# Mutating a minibinder against cytochrome c

The target was cytochrome c from Betaproteobacteria.

Target sequence: MNRYLTLPVLLAVLTSLSLPARADRYSVPKHAAFEEECGSCHLAYPPQMLDAHSWLHVMNGLAHHFGTDASLDDKRRVAITDFLAQNAGGRKTGVTADAAGRPLLRITETARFVKKHREVSAATFKRASIKSPANCAACHRQAAAGDYSEHSINIPK

Starting binder: MTNREFLDKAGFDPKFINQNMAYRRALREVEESGKSGEEYQKLLKEYEAFLEEWRKKVEAELAAA

The predicted pose of the binder on its target:
């Protein structure tokens, strides 16, 4: 009986080729300063959405944070920079610097973002209910919990 | 409406962004200066009133949609 159960091998091969379903979810460690400071206007974006090099440039440029002075005291800036760098995304997630080696200061310019949002028009992002492609929570209803899966999407009119 | 939901809607309006960051910076400066808690509490009240005014604005926009 056991010696002649080679037939189960064929069934196992087909099932072993199935990839596990993977939701677009981010596990972000708790960090009070990061949550308080980076979430005071927009959602505190998961650190995995930029690489460490890009985060360093964002944090060094807070005096000119997309037209706003978001400067922090040095203690909080260093602590948040270290947290971002430790939890940053990388090449495998499509969030590295561009081909010219320039840091990406905007999550919306990453290859991952552009690829994932090809079907969303510029006009859609400009809707009053959304205002910006950086307003993740306008469409990703569970973004605050790190859930960016398609299951949680609602694009407002 | 939760505070997170409020901020997600208001936080992409440049007028909100600039005023919000000005208040947060001013509060930090008062705190770091070692000035009395009275000055901090006065400024905090002003910031809370600003946030409440914007919350009402966002809620009115949602009710009109």
């Amino acid at each position: 009986m056991n010696r002649y159960l080679t037939l189960p091998v064929l069934l196992a091969v087909l099932t072993s080729l199935s990839l596990p379903a993977r939701a677009d979810r981010y596990s972000v460690p708790k960090h009070a300063a990061f949550e308080e400071e980076c979430g005071s206007c927009h959602l505190a974006y998961p650190p995995q959405m930029l690489d460490a090099h890009s985060w360093l440039h964002v944090m060094n440029g807070l005096a000119h944070h997309f037209g706003t002075d978001a400067s922090l005291d040095d203690k909080r800036r260093v602590a948040i920079t270290d947290f971002l760098a430790q939890n940053a995304g990388g090449r495998k997630t499509g969030v590295t610097a561009d081909a010219a080696g320039r840091p990406l200061l905007r999550i919306t310019e990453t290859a991952r973002f552009v690829k994932k949002h090809r079907e969303v028009s510029a006009a859609t992002f400009k809707r009053a209910s959304i205002k910006s492609p950086a307003n993740c929570a306008a469409c990703h209803r569970q973004a605050a919990a790190g859930d960016y899966s398609e299951h949680s999407i609602n694009i407002p009119k | 409406m939760t505070n997170r939901e409020f901020l997600d809607k208001a936080g992409f309006d440049p007028k909100f962004i600039n005023q919000n960051m000005a208040y947060r910076r001013a509060l930090r400066e008062v705190e770091e200066s070692g000035k009395s808690g009275e000055e901090y509490q006065k400024l905090l009240k002003e910031y809370e009133a600003f946030l409440e005014e914007w919350r009402k604005k966002v809620e009115a926009e949602l009710a009109a949609a």

All structures and effects described here came from computer prediction, and none was confirmed by experiment.

## Trial 1: Leu7 to Trp and Phe12 to Met

Mutating the binder's Leu7 to Trp and Phe12 to Met made predicted binding weaker. The pair added bulk to helix 1 and removed an aromatic ring from the following loop. Neither version had a reliable placement on the target, so contacts could not explain the result. The starting design remained the reference, the design to beat.

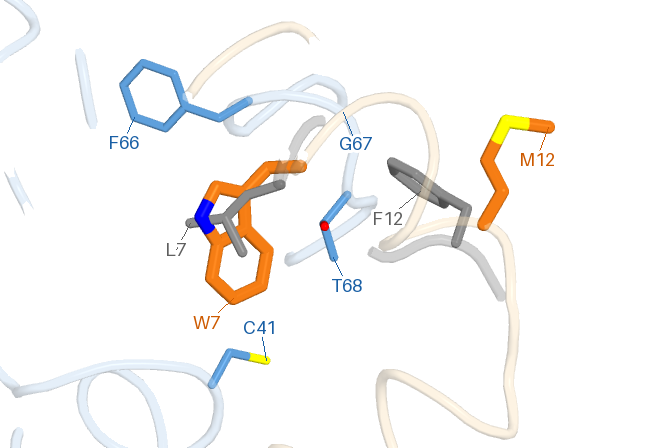
Leu7 to Trp and Phe12 to Met, overlaid on the new pose near target Cys41, Phe66, Gly67 and Thr68, with old side chains gray, new ones orange and target residues blue. Only one of the repeated predictions is pictured each time, with dashes for its possible hydrogen bonds; only those that persist from model to model count as bonds in the text.

## Trial 2: Phe12 to Ile

With Phe12 to Ile alone, predicted binding was reduced. Isoleucine kept the loop position hydrophobic but replaced a flat ring with a smaller, branched group. The docking stayed uncertain, leaving no contacts to interpret, and the mutation was dropped.

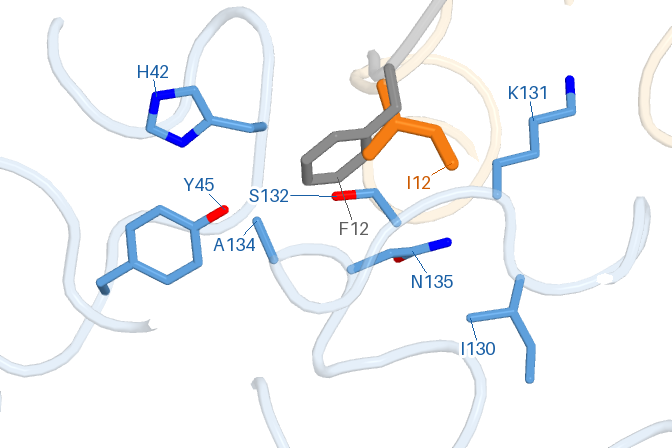
Phe12 to Ile, with target His42, Tyr45 and Ile130 to Asn135 nearby.

## Trial 3: Met21 to Asn

Predicted affinity fell when Met21, in helix 2, was mutated to Asn. Again neither binder settled convincingly on the target. Asparagine is polar and a poor helix former, which may have mattered, and it was not kept.

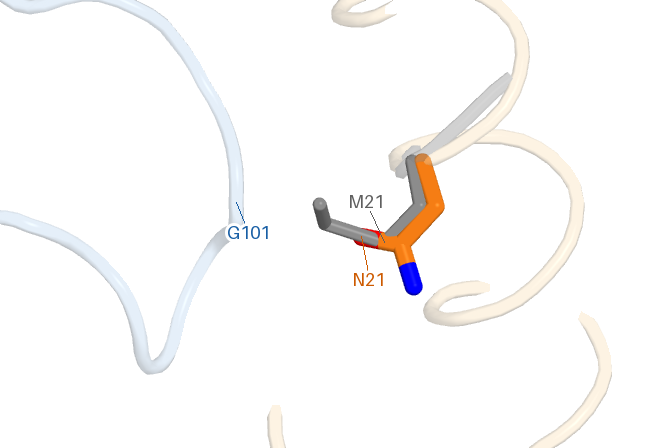
Met21 to Asn, overlaid on the new pose near target Gly101.

## Trial 4: Met21 to Ala

Met21 to Ala made the modelled interaction stronger. The binder now took up a credible pose, with Ala21 just brushing the target's Thr68 and Asp69. Since asparagine had not helped, shortening methionine was apparently not enough: the position seemed to suit a very small, helix-friendly residue that let the target loop come close. This design became the reference.

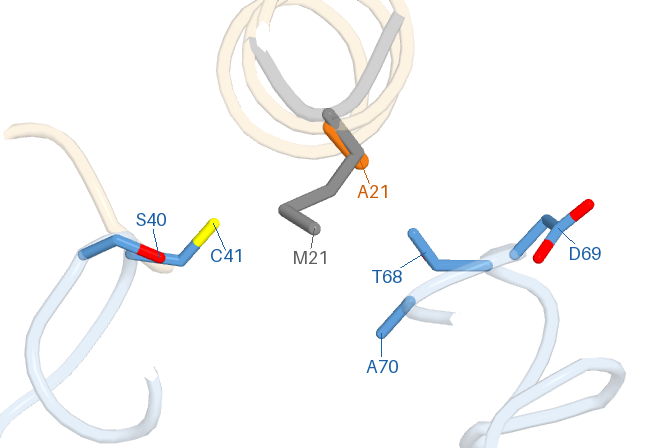
Met21 to Ala, with target Ser40, Cys41, Thr68, Asp69 and Ala70.

## Trial 5: Arg24 to Glu and Arg28 to Lys

Together, Arg24 to Glu and Arg28 to Lys made predicted binding much weaker. In the reference, these arginines sat a turn apart on helix 2, and both formed salt bridges with the target's Glu37. The variant had no dependable pose. Reversing a charge was the harsher change chemically, but the two effects could not be separated, and both mutations were discarded.

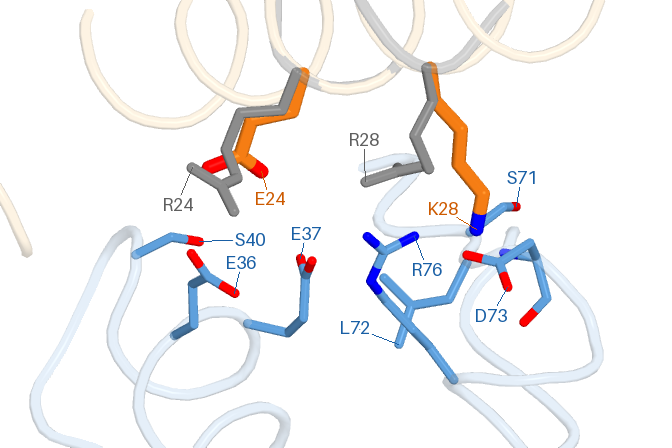
Arg24 to Glu and Arg28 to Lys, overlaid on the earlier pose near target Glu36, Glu37, Ser40 and Ser71.

## Trial 6: Arg24 to Asp

On its own, Arg24 to Asp was predicted to destabilize the complex greatly. Arg24 had rested against the target's Ser40 while pairing with Glu37. A short, negative side chain would offer little of that packing and would face an acidic patch, which probably explained why the docking became unreliable. Arg24 stayed.

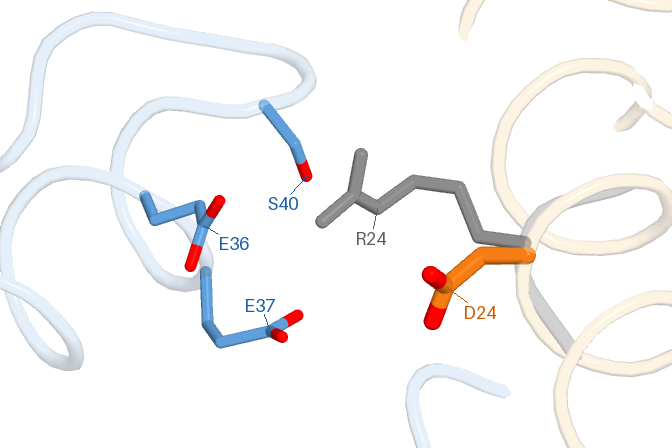
Arg24 to Asp, overlaid on the earlier pose beside target Glu36, Glu37 and Ser40.

## Trial 7: Arg28 to Asp

Predicted affinity fell sharply with Arg28 to Asp. Besides its salt bridge to the target's Glu37, Arg28 had hydrogen bonded to the backbone of target Ser71 and lain against Leu72. Aspartate lacks the reach, positive charge and hydrogen bond donors for that role. No clear pose survived, and Arg28 was retained.

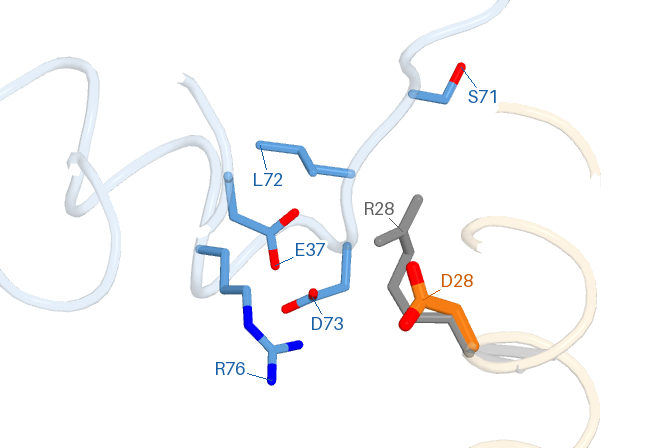
Arg28 to Asp, overlaid on the earlier pose near target Glu37, Ser71, Leu72 and Asp73.

## Trial 8: Phe12 to Leu

Mutating Phe12 to Leu greatly reduced predicted binding. In the reference, the ring nestled among the target's His42, Lys131, Ser132, Ala134 and Asn135, whereas the leucine variant could not be placed with confidence. Along with the earlier isoleucine result, this suggested that the site needed a broad, flat ring as well as hydrophobicity. The reference stood.

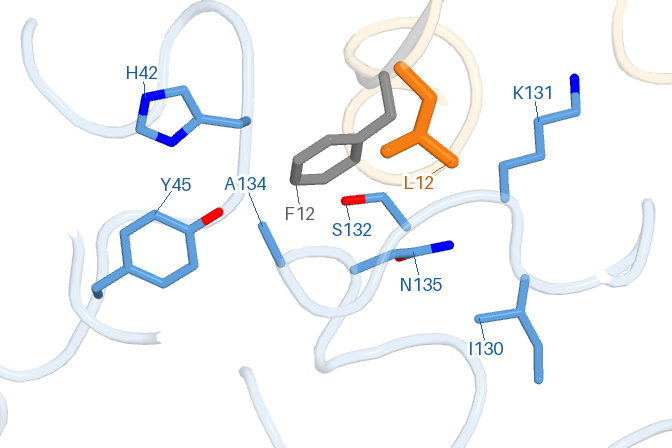
Phe12 to Leu, with target His42, Lys131, Ser132, Ala134 and Asn135.

## Trial 9: Phe12 to Asn and Arg24 to His

The modelled interaction got much weaker with Phe12 to Asn plus Arg24 to His. Asparagine removed the ring from beside the target's His42, while histidine, shorter than arginine and mostly neutral, was a poor partner for target Glu37. Either could have cost the binder its defined pose, and neither was kept.

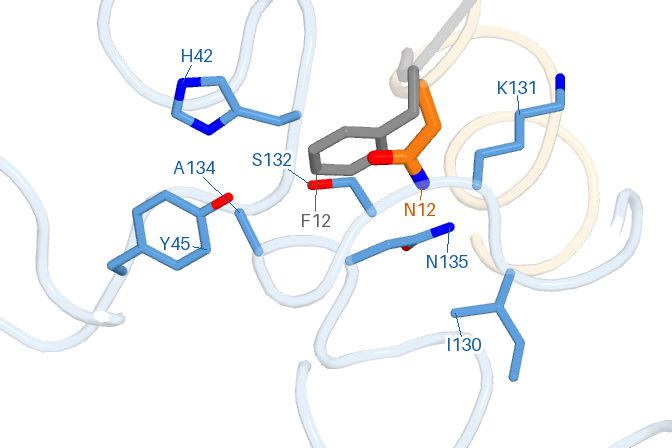
Phe12 to Asn, overlaid on the earlier pose near target His42, Ser132 and Asn135.

## Trial 10: Asn20 to Tyr and Glu32 to Lys

Asn20 to Tyr combined with Glu32 to Lys, both in helix 2, made predicted binding far weaker. Asn20 had hydrogen bonded to the backbone of the target's Ser40 and sat against Cys41, where tyrosine might have been too large. Lys32 could in principle have relieved the repulsion between Glu32 and target Asp73, but any benefit was hidden in a variant with no trustworthy pose. The pair was dropped.

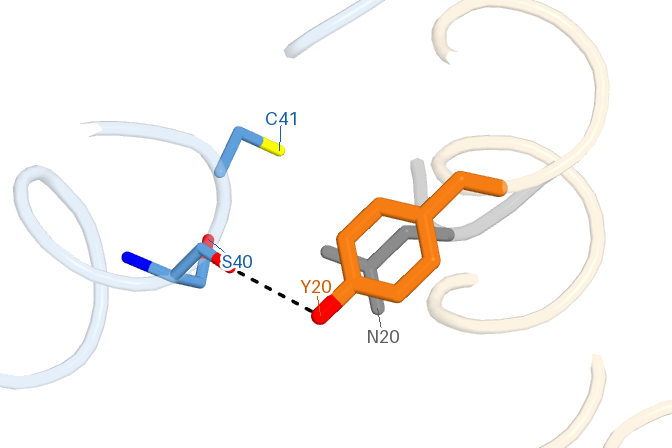
Asn20 to Tyr, with target Ser40 and Cys41.

## Trial 11: Ile17 to Gly and Val58 to Ile

Ile17 to Gly combined with Val58 to Ile made predicted binding far stronger. In helix 2, Ile17 had pressed against the target's Thr68, while Gly17 only grazed Thr68 and Cys41. In helix 3, Val58 had made no consistent contact, and Ile58 lightly touched target Lys131.

The larger changes were elsewhere. The binder's Asn18 moved against target Thr68 and hydrogen bonded to the backbone of Gly67, and the binder's Asp8 gained a hydrogen bond to the backbone of target Leu43. In exchange, the binder's Arg4, Leu7 and Asp8 lost packing against target Ala144, Ser40 and Ala137, respectively. Removing the isoleucine side chain may have let the binder seat differently, though the gain belonged to the pair. Both mutations entered the reference.

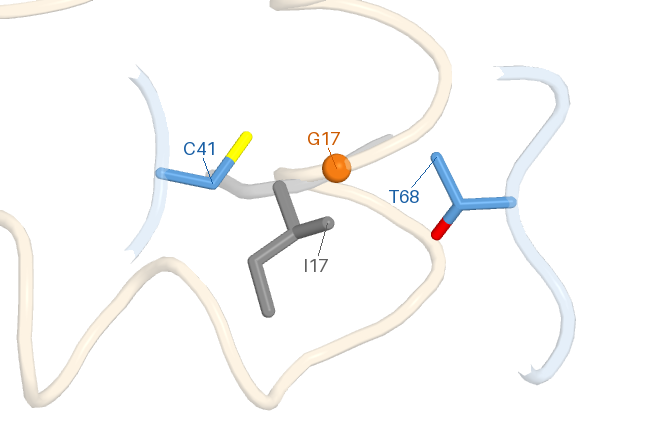
Ile17 to Gly, with target Cys41 and Thr68.

## Trial 12: Arg4 to Lys

Predicted binding was reduced by Arg4 to Lys in helix 1. Arg4 had hydrogen bonded to the backbone of the target's Gly39 and His42, but Lys4 made only a glancing contact with target Ala144. The charge was the same, so the likely difference was arginine's guanidinium group, which can bridge neighboring carbonyls. Arg4 was kept.

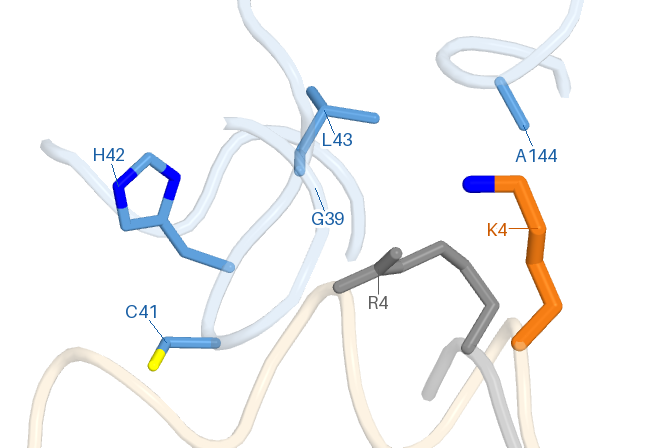
Arg4 to Lys, with target Gly39, His42, Leu43 and Ala144.

## Trial 13: Glu61 to Val

Glu61 to Val, in helix 3, caused a steep fall in predicted affinity. Glu61 had formed a salt bridge with the target's Lys131, which valine could not replace. Valine is also less favorable in a helix, so both effects may have contributed to the uncertain docking. The reference did not change.

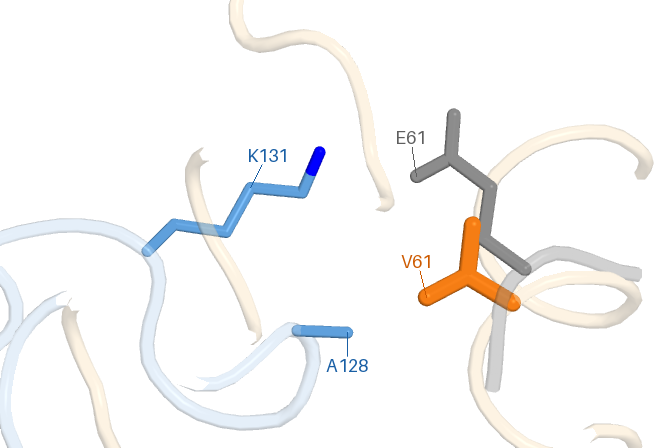
Glu61 to Val, overlaid on the earlier pose near target Ala128 and Lys131.

## Trial 14: Arg28 to Glu

Arg28 to Glu was predicted to destabilize the complex severely. In this reference, Arg28 still paired with the target's Glu37 but also lay against target Arg76, a like charge. Glutamate might have suited Arg76, yet the binder lost its defined pose. As with aspartate, the attraction to Glu37 seemed to matter more, and Arg28 stayed.

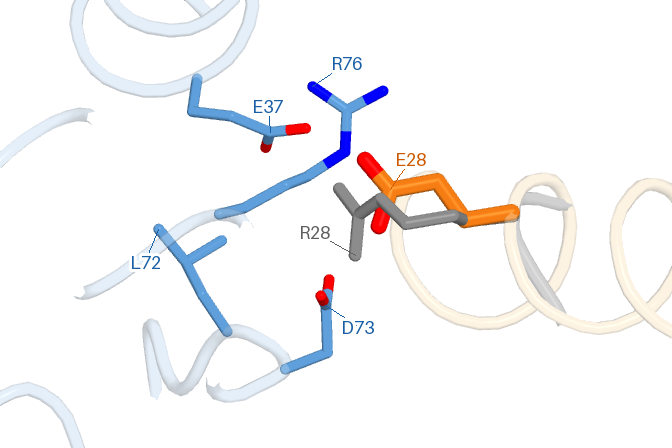
Arg28 to Glu, overlaid on the earlier pose near target Glu37, Asp73 and Arg76.

## Trial 15: Pro14 to Ile

With Pro14 to Ile, the modelled interaction became much weaker. Pro14 had only skimmed the target's Gly67 and Thr68, so lost contacts hardly explained why the placement became unreliable. Proline may have fixed the backbone at the start of helix 2, or isoleucine may have crowded the target loop. The mutation was discarded.

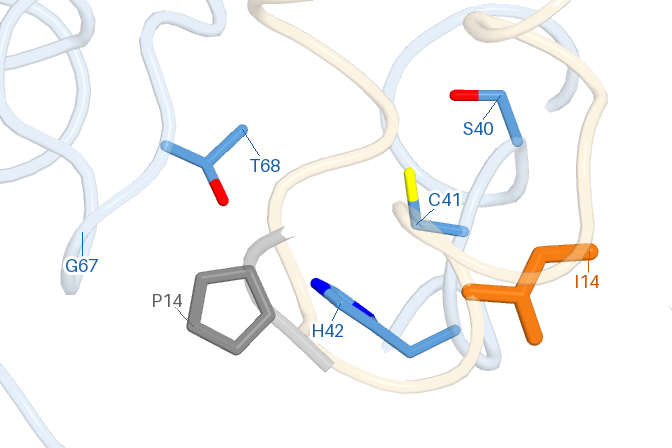
Pro14 to Ile, overlaid on the earlier pose near target Cys41, Gly67 and Thr68.

## Trial 16: Asn18 to Leu and Arg28 to Gln

Predicted binding was greatly reduced by Asn18 to Leu together with Arg28 to Gln. Asn18 had hydrogen bonded to the backbone of the target's Gly67 and Asp69, which a leucine side chain cannot do. Glutamine lacked the charge to pair with target Glu37. No convincing pose remained, and the pair was dropped with their separate costs unknown.

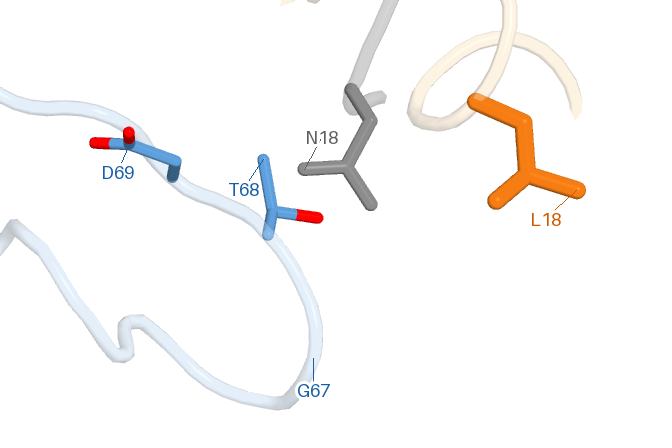
Asn18 to Leu, overlaid on the earlier pose beside target Gly67, Thr68 and Asp69.

## Trial 17: Asn20 to Asp

Mutating Asn20 to Asp made predicted affinity fall sharply. The two residues are nearly the same shape, but aspartate cannot donate the side-chain hydrogen bond that Asn20 presumably gave to the backbone of target Ser40. It also brought negative charge toward the target's acidic patch. The pose became doubtful, and Asn20 was retained.

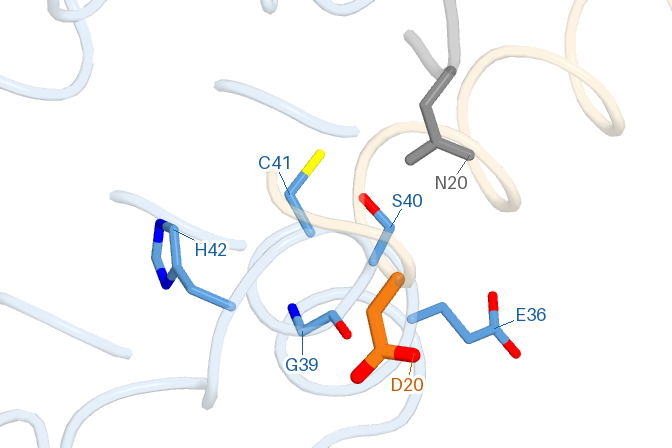
Asn20 to Asp, overlaid on the earlier pose near target Glu36, Ser40 and Cys41.

## Trial 18: Gly17 to Gln

Gly17 to Gln made predicted binding weaker. Like glycine, glutamine made only light contact with the target's Cys41 and Thr68. However, the neighboring binder residue Asn18 lost its packing on Thr68 and its hydrogen bonds to the backbone of target Gly67 and Asp69.

A new hydrogen bond from Asn18 to Thr68, another from the binder's Arg28 to the backbone of target Ser71, and renewed packing of the binder's Asp8 against target Ala137 apparently did not compensate. This supported the idea that bulk at position 17 kept Asn18 from seating well. Gly17 stayed.

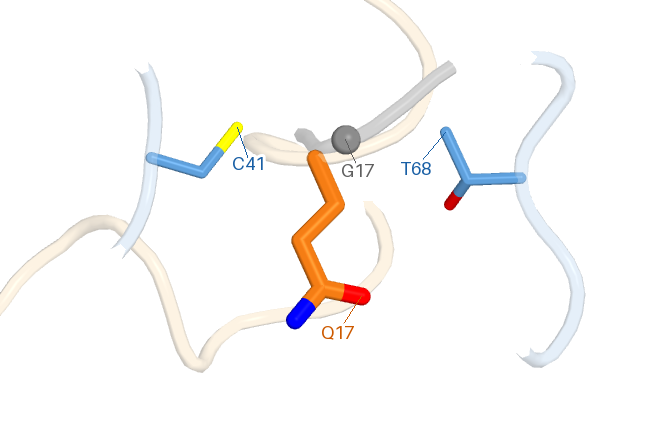
Gly17 to Gln, with target Cys41 and Thr68.

## Trial 19: Ser36 to Asp

Predicted binding was improved by Ser36 to Asp. Neither side chain, in the loop between helices 2 and 3, made lasting contact with the target. Elsewhere, the binder's Arg4 gained packing against target His42, and Asp8 gained a backbone hydrogen bond to target Asn135. The effect was presumably indirect, since the contacts did not show how this loop caused it. The mutation was kept.

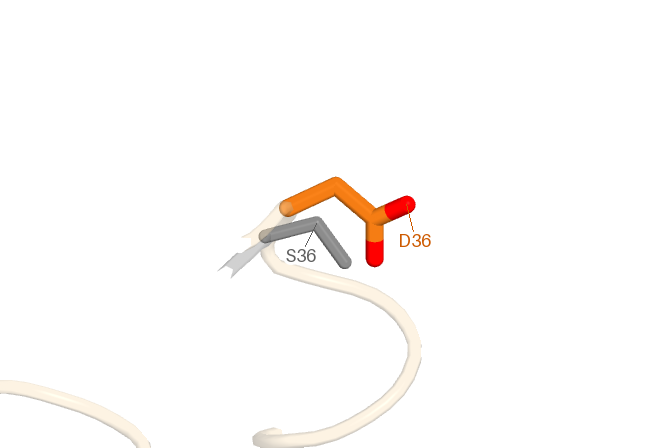
Ser36 to Asp, with no target residue close enough to be drawn.

## The resulting design

The best design carried Ile17 to Gly, Met21 to Ala, Ser36 to Asp and Val58 to Ile. Its predicted binding was far stronger than that of the starting binder, and its interface was modelled with confidence.

Final binder: MTNREFLDKAGFDPKFGNQNAAYRRALREVEESGKDGEEYQKLLKEYEAFLEEWRKKIEAELAAA

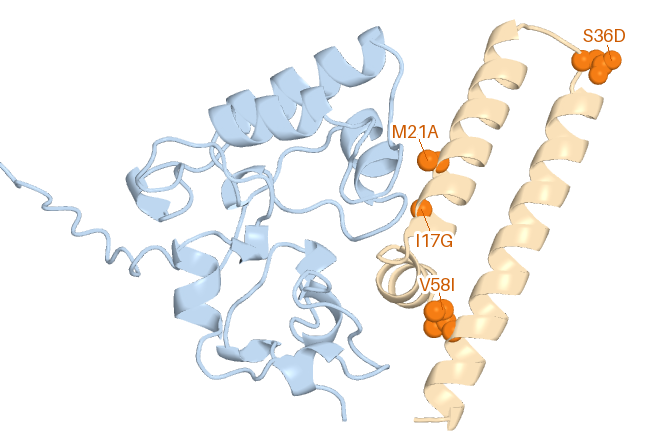
The whole final complex, with the target pale blue, the binder pale orange and side chains that differ from the start as orange spheres.

## What this target wants from a binder

The predictions favored long, positive side chains facing the target's Glu37, supplied by Arg24 and Arg28, and an acidic partner for target Lys131, supplied by Glu61. They also favored an aromatic ring at binder position 12, against target His42, Ser132, Ala134 and Asn135.

Exposed target backbone was the other main attraction. The binder's Arg4 bonded to target Gly39 and His42, Asn20 to Ser40, and Asn18 to Gly67 and Asp69, although Asn18 was mutated only as part of a pair. Near the target's Thr68, the predictions favored compact binder residues: Pro14, Gly17 and Ala21.

Other contacts appeared in the final model but were never tested by mutation. The binder's Glu5 and Arg25 formed salt bridges with target Arg141 and Asp69, respectively, and Asp8 hydrogen bonded to target Leu43 and Asn135. The binder's Lys9 and Leu62 lay against the target loop around Ser129.

The predictions argued against acidic residues at binder positions 20, 24 and 28, aliphatic replacements for Phe12, lysine in place of Arg4, loss of the Glu61 charge, and larger side chains at positions 14, 17 and 21.